Nanobody variants against an actinomycete helix-turn-helix protein

The target is a helix-turn-helix domain-containing protein from Actinomycetes, possibly one domain of a longer chain.

Target sequence: MTIPRLTNREAGVLDLLADGLTAAAIGRRLGISVRTVHRHQGNLYRKLRASDRLVAVLRAQHLGLLETRAPR

The binder is a 120-residue nanobody, starting from: EVQLVESGGGLVQPGGSLRLSCTTSTSLFSLLAVGWYRQAPGKQRELVASILRGGSTLYADSMKGRFTISRDNARNTVFLEMNNLTTEDTAVYYCNAFELNDDGSIEQYWGQGTQVTVSS

Co-folded model of the target and the binder:
């Protein structure tokens, strides 16, 4: 599977999805509306061929699209 | 080839609680994630909660606060505690696991499902 190209915003949304934040919390953290979060979510899910956030996070981890995760 | 066996479903009154169990045929450490999806009549299957190999948890936005996922690695078992149930939680609940194949693909495995019915 070719590694998809994510925009900077899509990558930021993906990181926060992997941390377990809700779309509302992501919007507050990034300074964007929930509608905009959902748009980025839809785009990154399409690029990852993912049906939900779990599949998206697992594929992103496998493809190296998430930052190295240390315990927080 | 990963087998998943669910238990703990049943009939419960609104406001009640249930604990679902899923036992896997392989070590939880060897799986990328183990968790729960559900499918209500006439609806698409949706994520409920999952616990990843590293121990972090993911919940669907609508489930946060009412449901708790946990695991017992020694017994290869994942639990879903469901509290304050409503009729909208009525569904078949499926255990689901993800495994990384040697070719780099990710494979999903499904249990047979356990019925949860919330009715007065």
């Amino acid at each position: 599977m070719t590694i998809p190209r994510l925009t900077n915003r899509e990558a930021g949304v993906l990181d926060l999805l992997a941390d377990g934040l809700t779309a509302a919390a992501i919007g507050r953290r990034l300074g964007i509306s929930v509608r905009t979060v959902h748009r980025h979510q839809g785009n990154l899910y399409r690029k990852l061929r993912a049906s939900d956030r779990l599949v998206a996070v697992l594929r992103a981890q496998h493809l190296g699209l998430l930052e190295t995760r240390a315990p927080r | 080839e990963v087998q998943l066996v669910e238990s703990g479903g049943g009939l419960v009154q609104p406001g009640g609680s249930l604990r679902l169990s899923c036992t896997t045929s392989t070590s939880l450490f060897s799986l990328l994630a183990v968790g729960w999806y559900r499918q209500a009549p006439g609806k698409q299957r949706e994520l409920v909660a999952s616990i990843l190999r590293g121990g972090s948890t993911l919940y669907a936005d609508s489930m946060k606060g009412r449901f708790t996922i946990s695991r017992d690695n020694a017994r290869n078992t994942v639990f879903l505690e469901m509290n304050n149930l409503t009729t909208e939680d009525t569904a078949v609940y499926y255990c689901n696991a993800f495994e990384l194949n040697d070719d780099g693909s990710i494979e999903q495995y499904w249990g047979q499902g356990t019925q949860v019915t919330v009715s007065s």

The site centres on a helical stretch of the target from Arg53 to His62. Its Leu54, Val55 and Leu58 offer a hydrophobic surface, bordered by polar residues such as Asp52 and nearby Thr22.

All structures and binding outcomes here are computed, not measured. Both chains are numbered sequentially, without antibody-specific numbering. Each variant alters the incumbent, the best binder so far.

1. Changing leucine 32 to asparagine, serine 50 to glutamine, tyrosine 59 to phenylalanine and phenylalanine 98 to tyrosine is a large predicted loss for binding. The variant has no reliable pose. In the incumbent, CDR3 Phe98 lies against target Leu54, Val55 and Leu58, and CDR2 Ser50 meets target Leu54. An added hydroxyl and a longer amide may suit that greasy surface poorly, but no single change can be blamed.

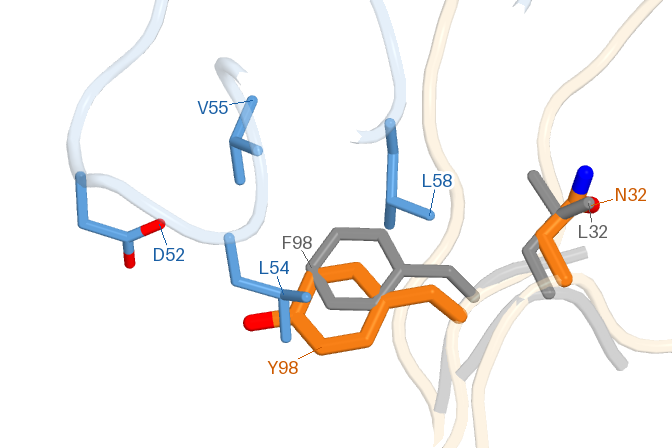
Phenylalanine 98 to tyrosine and leucine 32 to asparagine near target Leu54, Val55 and Leu58, with old side chains gray, new ones orange and target residues blue. Here and below, any dashes link polar atoms that lie close in one sampled model; a bond that most other predictions lack is treated as absent in the text.

2. Probably, changing serine 50 to glutamine and isoleucine 106 to valine leaves the binder holding the target much less tightly. No dependable pose emerges. Glutamine may crowd target Leu54, while valine shortens the CDR3 side chain that rests on target Leu58 and Arg59.

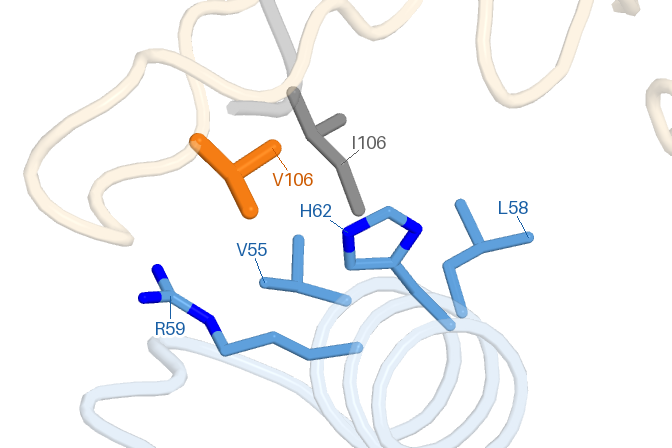
Isoleucine 106 to valine near target Val55, Leu58, Arg59 and His62.

3. Once leucine 58 to valine, tyrosine 59 to glutamate, glycine 104 to valine and isoleucine 106 to arginine are introduced, the nanobody becomes a much weaker predicted binder. Its placement is uncertain. Binder Leu58 in CDR2 normally covers target Leu54 and Val57, which valine may struggle to reach, and Arg106 would bring positive charge toward target Arg59.

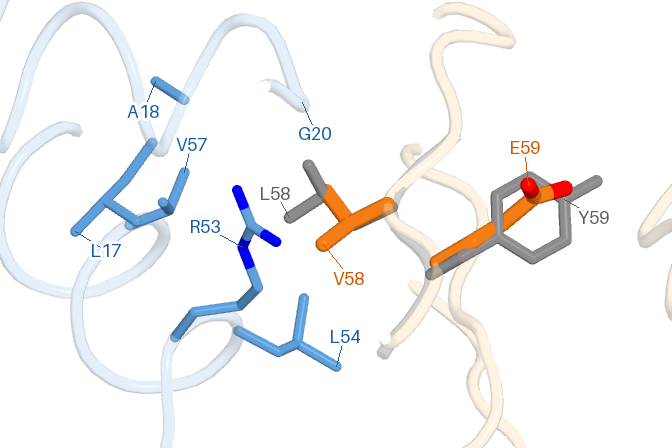
Leucine 58 to valine and tyrosine 59 to glutamate, laid onto the incumbent's pose near target Arg53, Leu54 and Val57.

4. Changing leucine 32 to isoleucine, leucine 52 to glutamine, leucine 58 to phenylalanine and leucine 100 to valine is a predicted loss for binding. The new contacts cannot be assigned reliably. In the incumbent, binder Leu52 meets target Leu58 and binder Leu100 meets target His62. Making the first polar and the second shorter could weaken both contacts.

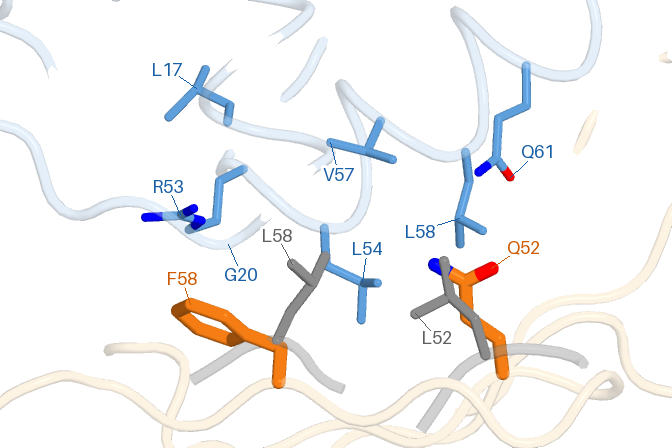
Leucine 58 to phenylalanine and leucine 52 to glutamine near target Leu54, Val57 and Leu58.

5. Probably, changing serine 105 to aspartate leaves the binder gripping the target more tightly. This variant becomes the incumbent. Neither side chain at this CDR3 position makes a lasting target contact, so contacts do not explain the gain. A longer-range attraction to the arginine-rich target is one possibility.

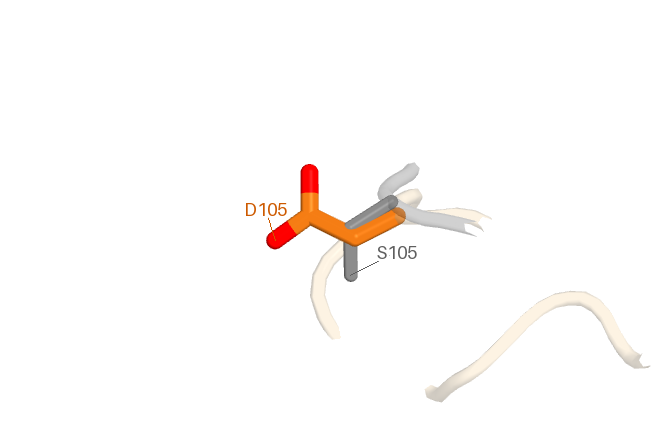
Serine 105 to aspartate, with no target residue close enough to draw.

6. With phenylalanine 98 to leucine, glycine 104 to lysine, isoleucine 106 to histidine and glutamine 108 to phenylalanine introduced, the nanobody becomes a far weaker binder in the model. No trustworthy pose remains. These CDR3 changes remove the ring over the target's hydrophobic patch, put a polar residue beside target Leu58, and replace the glycine whose backbone hydrogen-bonds to target His62. Any of these could matter.

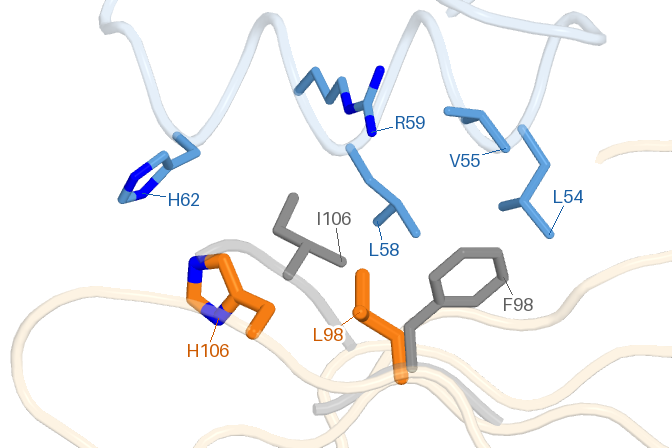
Isoleucine 106 to histidine and phenylalanine 98 to leucine, laid onto the incumbent's pose near target Leu54, Leu58 and Arg59.

7. Changing leucine 52 to threonine, leucine 58 to glutamine, tyrosine 59 to proline and leucine 100 to phenylalanine is a heavy computed loss for binding. The pose is unresolved. Two CDR2 leucines turn polar, including the one against target Ala18, Leu54 and Val57. Proline may also distort the binder backbone where it hydrogen-bonds to target Arg53.

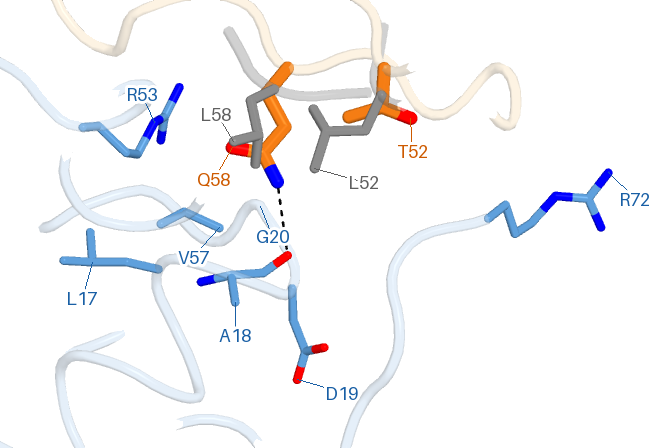
Leucine 58 to glutamine and leucine 52 to threonine near target Ala18, Arg53 and Val57.

8. Changing tyrosine 59 to aspartate probably leaves the binder attached much less tightly. The backbone hydrogen bond to target Arg53 survives, but binder Leu47 loses contact with that arginine, and binder Leu52 with target Leu58. The tyrosine ring may support the surrounding binder surface in a way a small acid cannot.

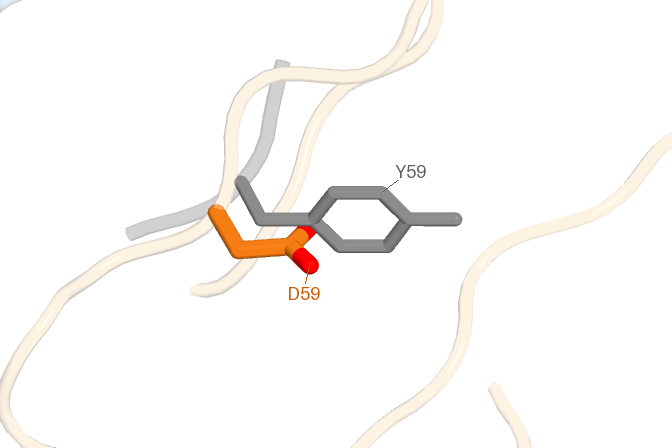
Tyrosine 59 to aspartate, with no target residue near enough to draw.

9. Once glutamine 108 to isoleucine is introduced, the nanobody becomes a weaker predicted binder. This CDR3 position has no steady contact with the target before or after, so the contacts offer no explanation.

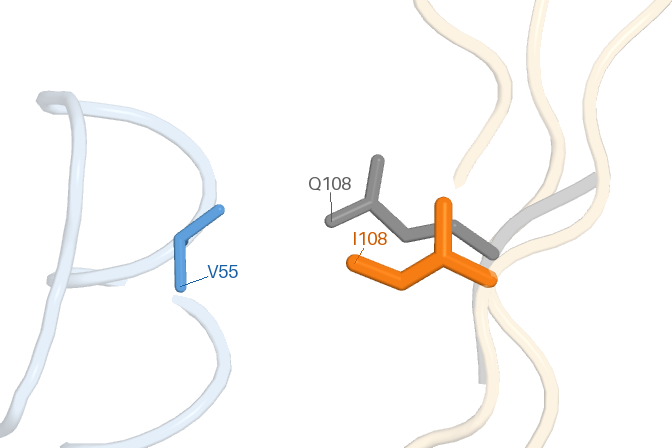
Glutamine 108 to isoleucine near target Val55.

10. Changing serine 50 to threonine and leucine 58 to valine is a large predicted loss for binding. The variant finds no convincing pose. Both original residues touch target Leu54, and both replacements branch close to the backbone. Threonine may crowd that leucine while valine covers less of it, though the effects cannot be separated.

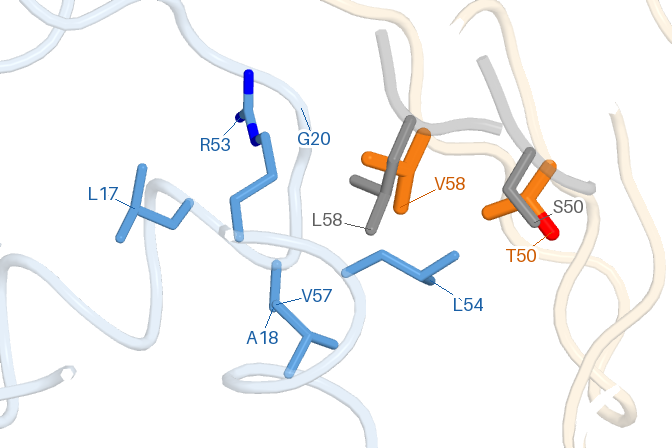
Leucine 58 to valine and serine 50 to threonine near target Ala18, Leu54 and Val57.

11. Probably, changing tyrosine 59 to glutamate leaves the binder holding on far less tightly. The backbone hydrogen bond to target Arg53 persists, so contacts do not account for the drop. With both acids now failing alone, the likely cost is the missing ring or the added negative charge.

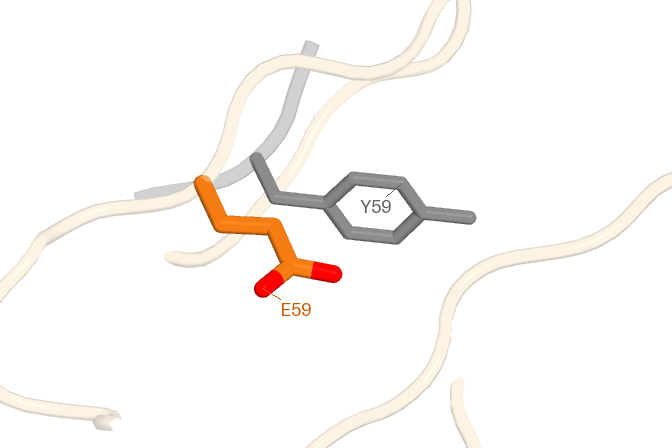
Tyrosine 59 to glutamate, with no target residue within drawing range.

12. Once leucine 32 to isoleucine and glycine 54 to alanine are introduced, the nanobody becomes a tighter predicted binder. Both changes carry forward. In CDR1, Ile32 sits against target Leu58, which the leucine only grazed. In CDR2, Ala54 brushes the target's tail at Arg69, Ala70 and Pro71, where glycine made no lasting contact, and binder Ser56 now meets Arg69. Either added nonpolar contact may help.

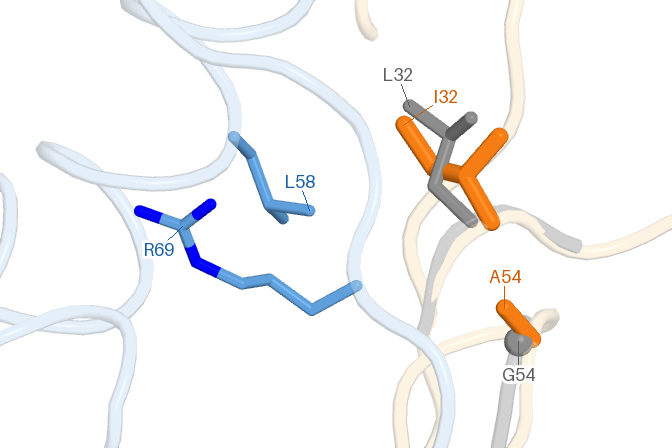
Glycine 54 to alanine and leucine 32 to isoleucine near target Leu58 and Arg69.

13. Changing glycine 55 to tryptophan and phenylalanine 98 to asparagine is a large modelled loss for binding. Asn98 keeps contact with target Leu58 but loses Leu54 and Val55, while CDR2 Trp55 gives up glycine's faint touch on target Pro71. Binder Leu52 and Leu58 gain contacts, and Leu47 and Ser56 lose some. Uncovering the hydrophobic patch is a plausible cause, though not an isolated one.

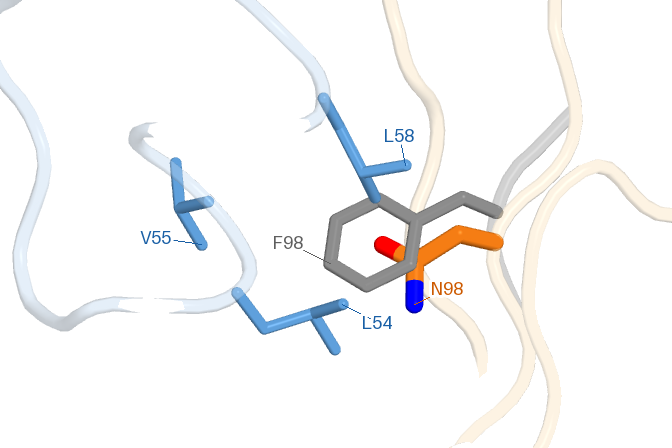
Phenylalanine 98 to asparagine near target Leu54, Val55 and Leu58.

14. Probably, changing serine 50 to glycine, tyrosine 59 to tryptophan, asparagine 101 to aspartate and glutamine 108 to arginine leaves the binder holding the target more tightly. This variant is the new incumbent. Gly50 only skims target Leu54, and Trp59 keeps the backbone hydrogen bond to target Arg53, which now meets binder Leu58 instead of Leu47. Arg108 newly grazes target Ser51 and Val55, while position 101 stays out of steady contact. More room at 50 and a larger ring at 59 may help, but the credit belongs to the set.

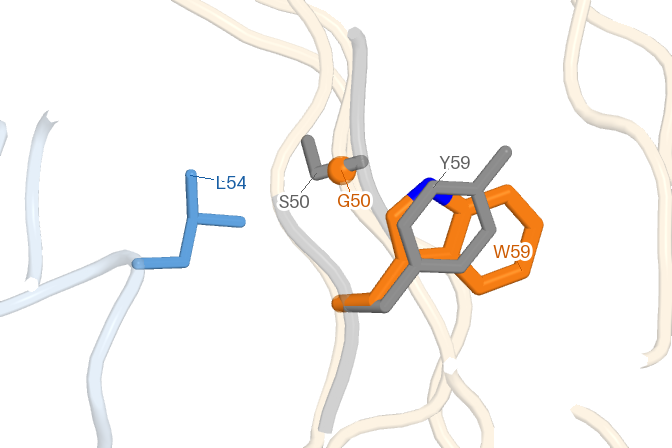
Tyrosine 59 to tryptophan and serine 50 to glycine near target Leu54.

15. Once glycine 35 to arginine is introduced, the nanobody becomes a much weaker computed binder. No credible pose is found. CDR1 Gly35 lies just within reach of target Leu54, so a long, charged side chain probably has neither room nor suitable surroundings.

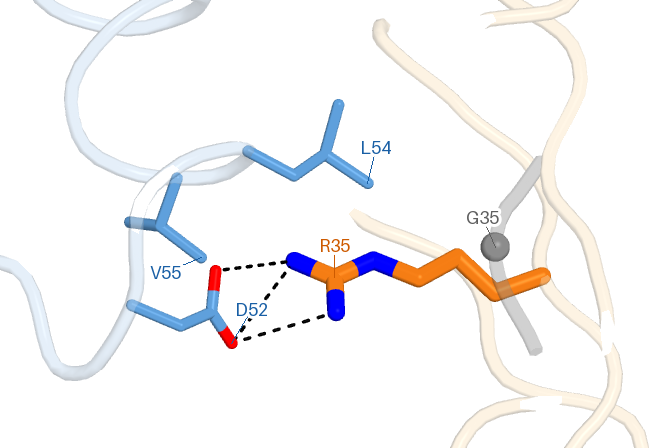
Glycine 35 to arginine near target Asp52, Leu54 and Val55.

16. Changing leucine 52 to phenylalanine, leucine 58 to valine, leucine 100 to isoleucine and glycine 104 to lysine is a large predicted loss for binding. The pose is again uncertain. Valine shortens a side chain spanning target Ala18, Arg53, Leu54 and Val57, while the other changes disturb residues touching target Leu58 and His62. Their separate costs are unknown.

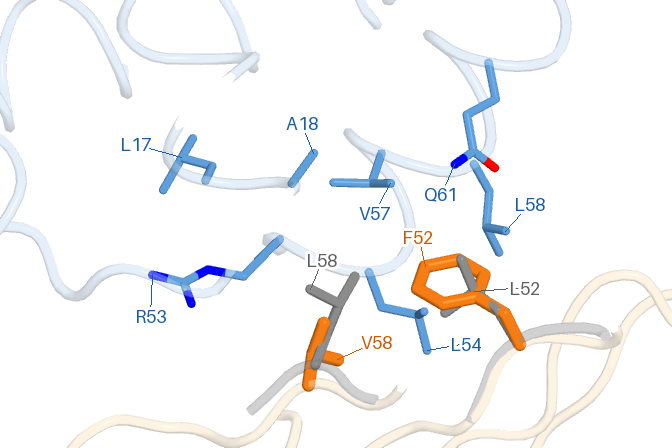
Leucine 58 to valine and leucine 52 to phenylalanine, laid onto the incumbent's pose near target Leu54, Val57 and Leu58.

The best design is variant 14, which carries Ile32, Gly50, Ala54, Trp59, Asp101, Asp105 and Arg108. It has a confidently modelled interface and is predicted to bind far better than the start.

Final sequence: EVQLVESGGGLVQPGGSLRLSCTTSTSLFSLIAVGWYRQAPGKQRELVAGILRAGSTLWADSMKGRFTISRDNARNTVFLEMNNLTTEDTAVYYCNAFELDDDGDIERYWGQGTQVTVSS

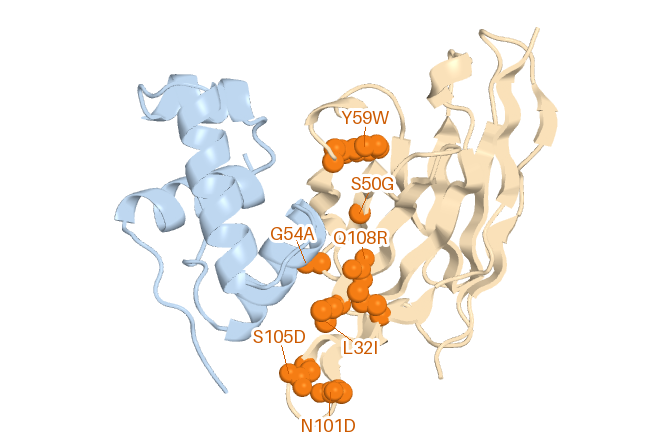
The final complex, with the target pale blue, the binder pale orange and side chains that differ from the start as orange spheres.

The predictions favor hydrophobic cover for the target's helix. Binder Phe98 spans target Leu54, Val55 and Leu58, with Ile32, Ala33, Leu52 and Ile106 also gathered around that last leucine. Binder Leu47 and Leu58 add cover for target Leu54, and Leu100 meets target His62. Every variant replacing binder Leu52, Leu58, Phe98, Leu100, Gly104 or Ile106 fares worse, though always alongside other changes.

Polar contacts line the rim. In the framework, Tyr37 hydrogen-bonds to target Asp52, Asp61 forms a salt bridge with target Arg53 and a hydrogen bond to the Ala23 backbone, and Lys64 bonds to the target's Gly20 backbone. None of these three is varied. The binder backbone at 59 and 104 bonds to target Arg53 and His62, respectively.

The predictions also favor very small residues at binder positions 35 and 50, tyrosine or tryptophan at 59, and aspartate at 105. The clearest things to avoid, each tested alone, are arginine at 35, an acid at 59 and isoleucine at 108.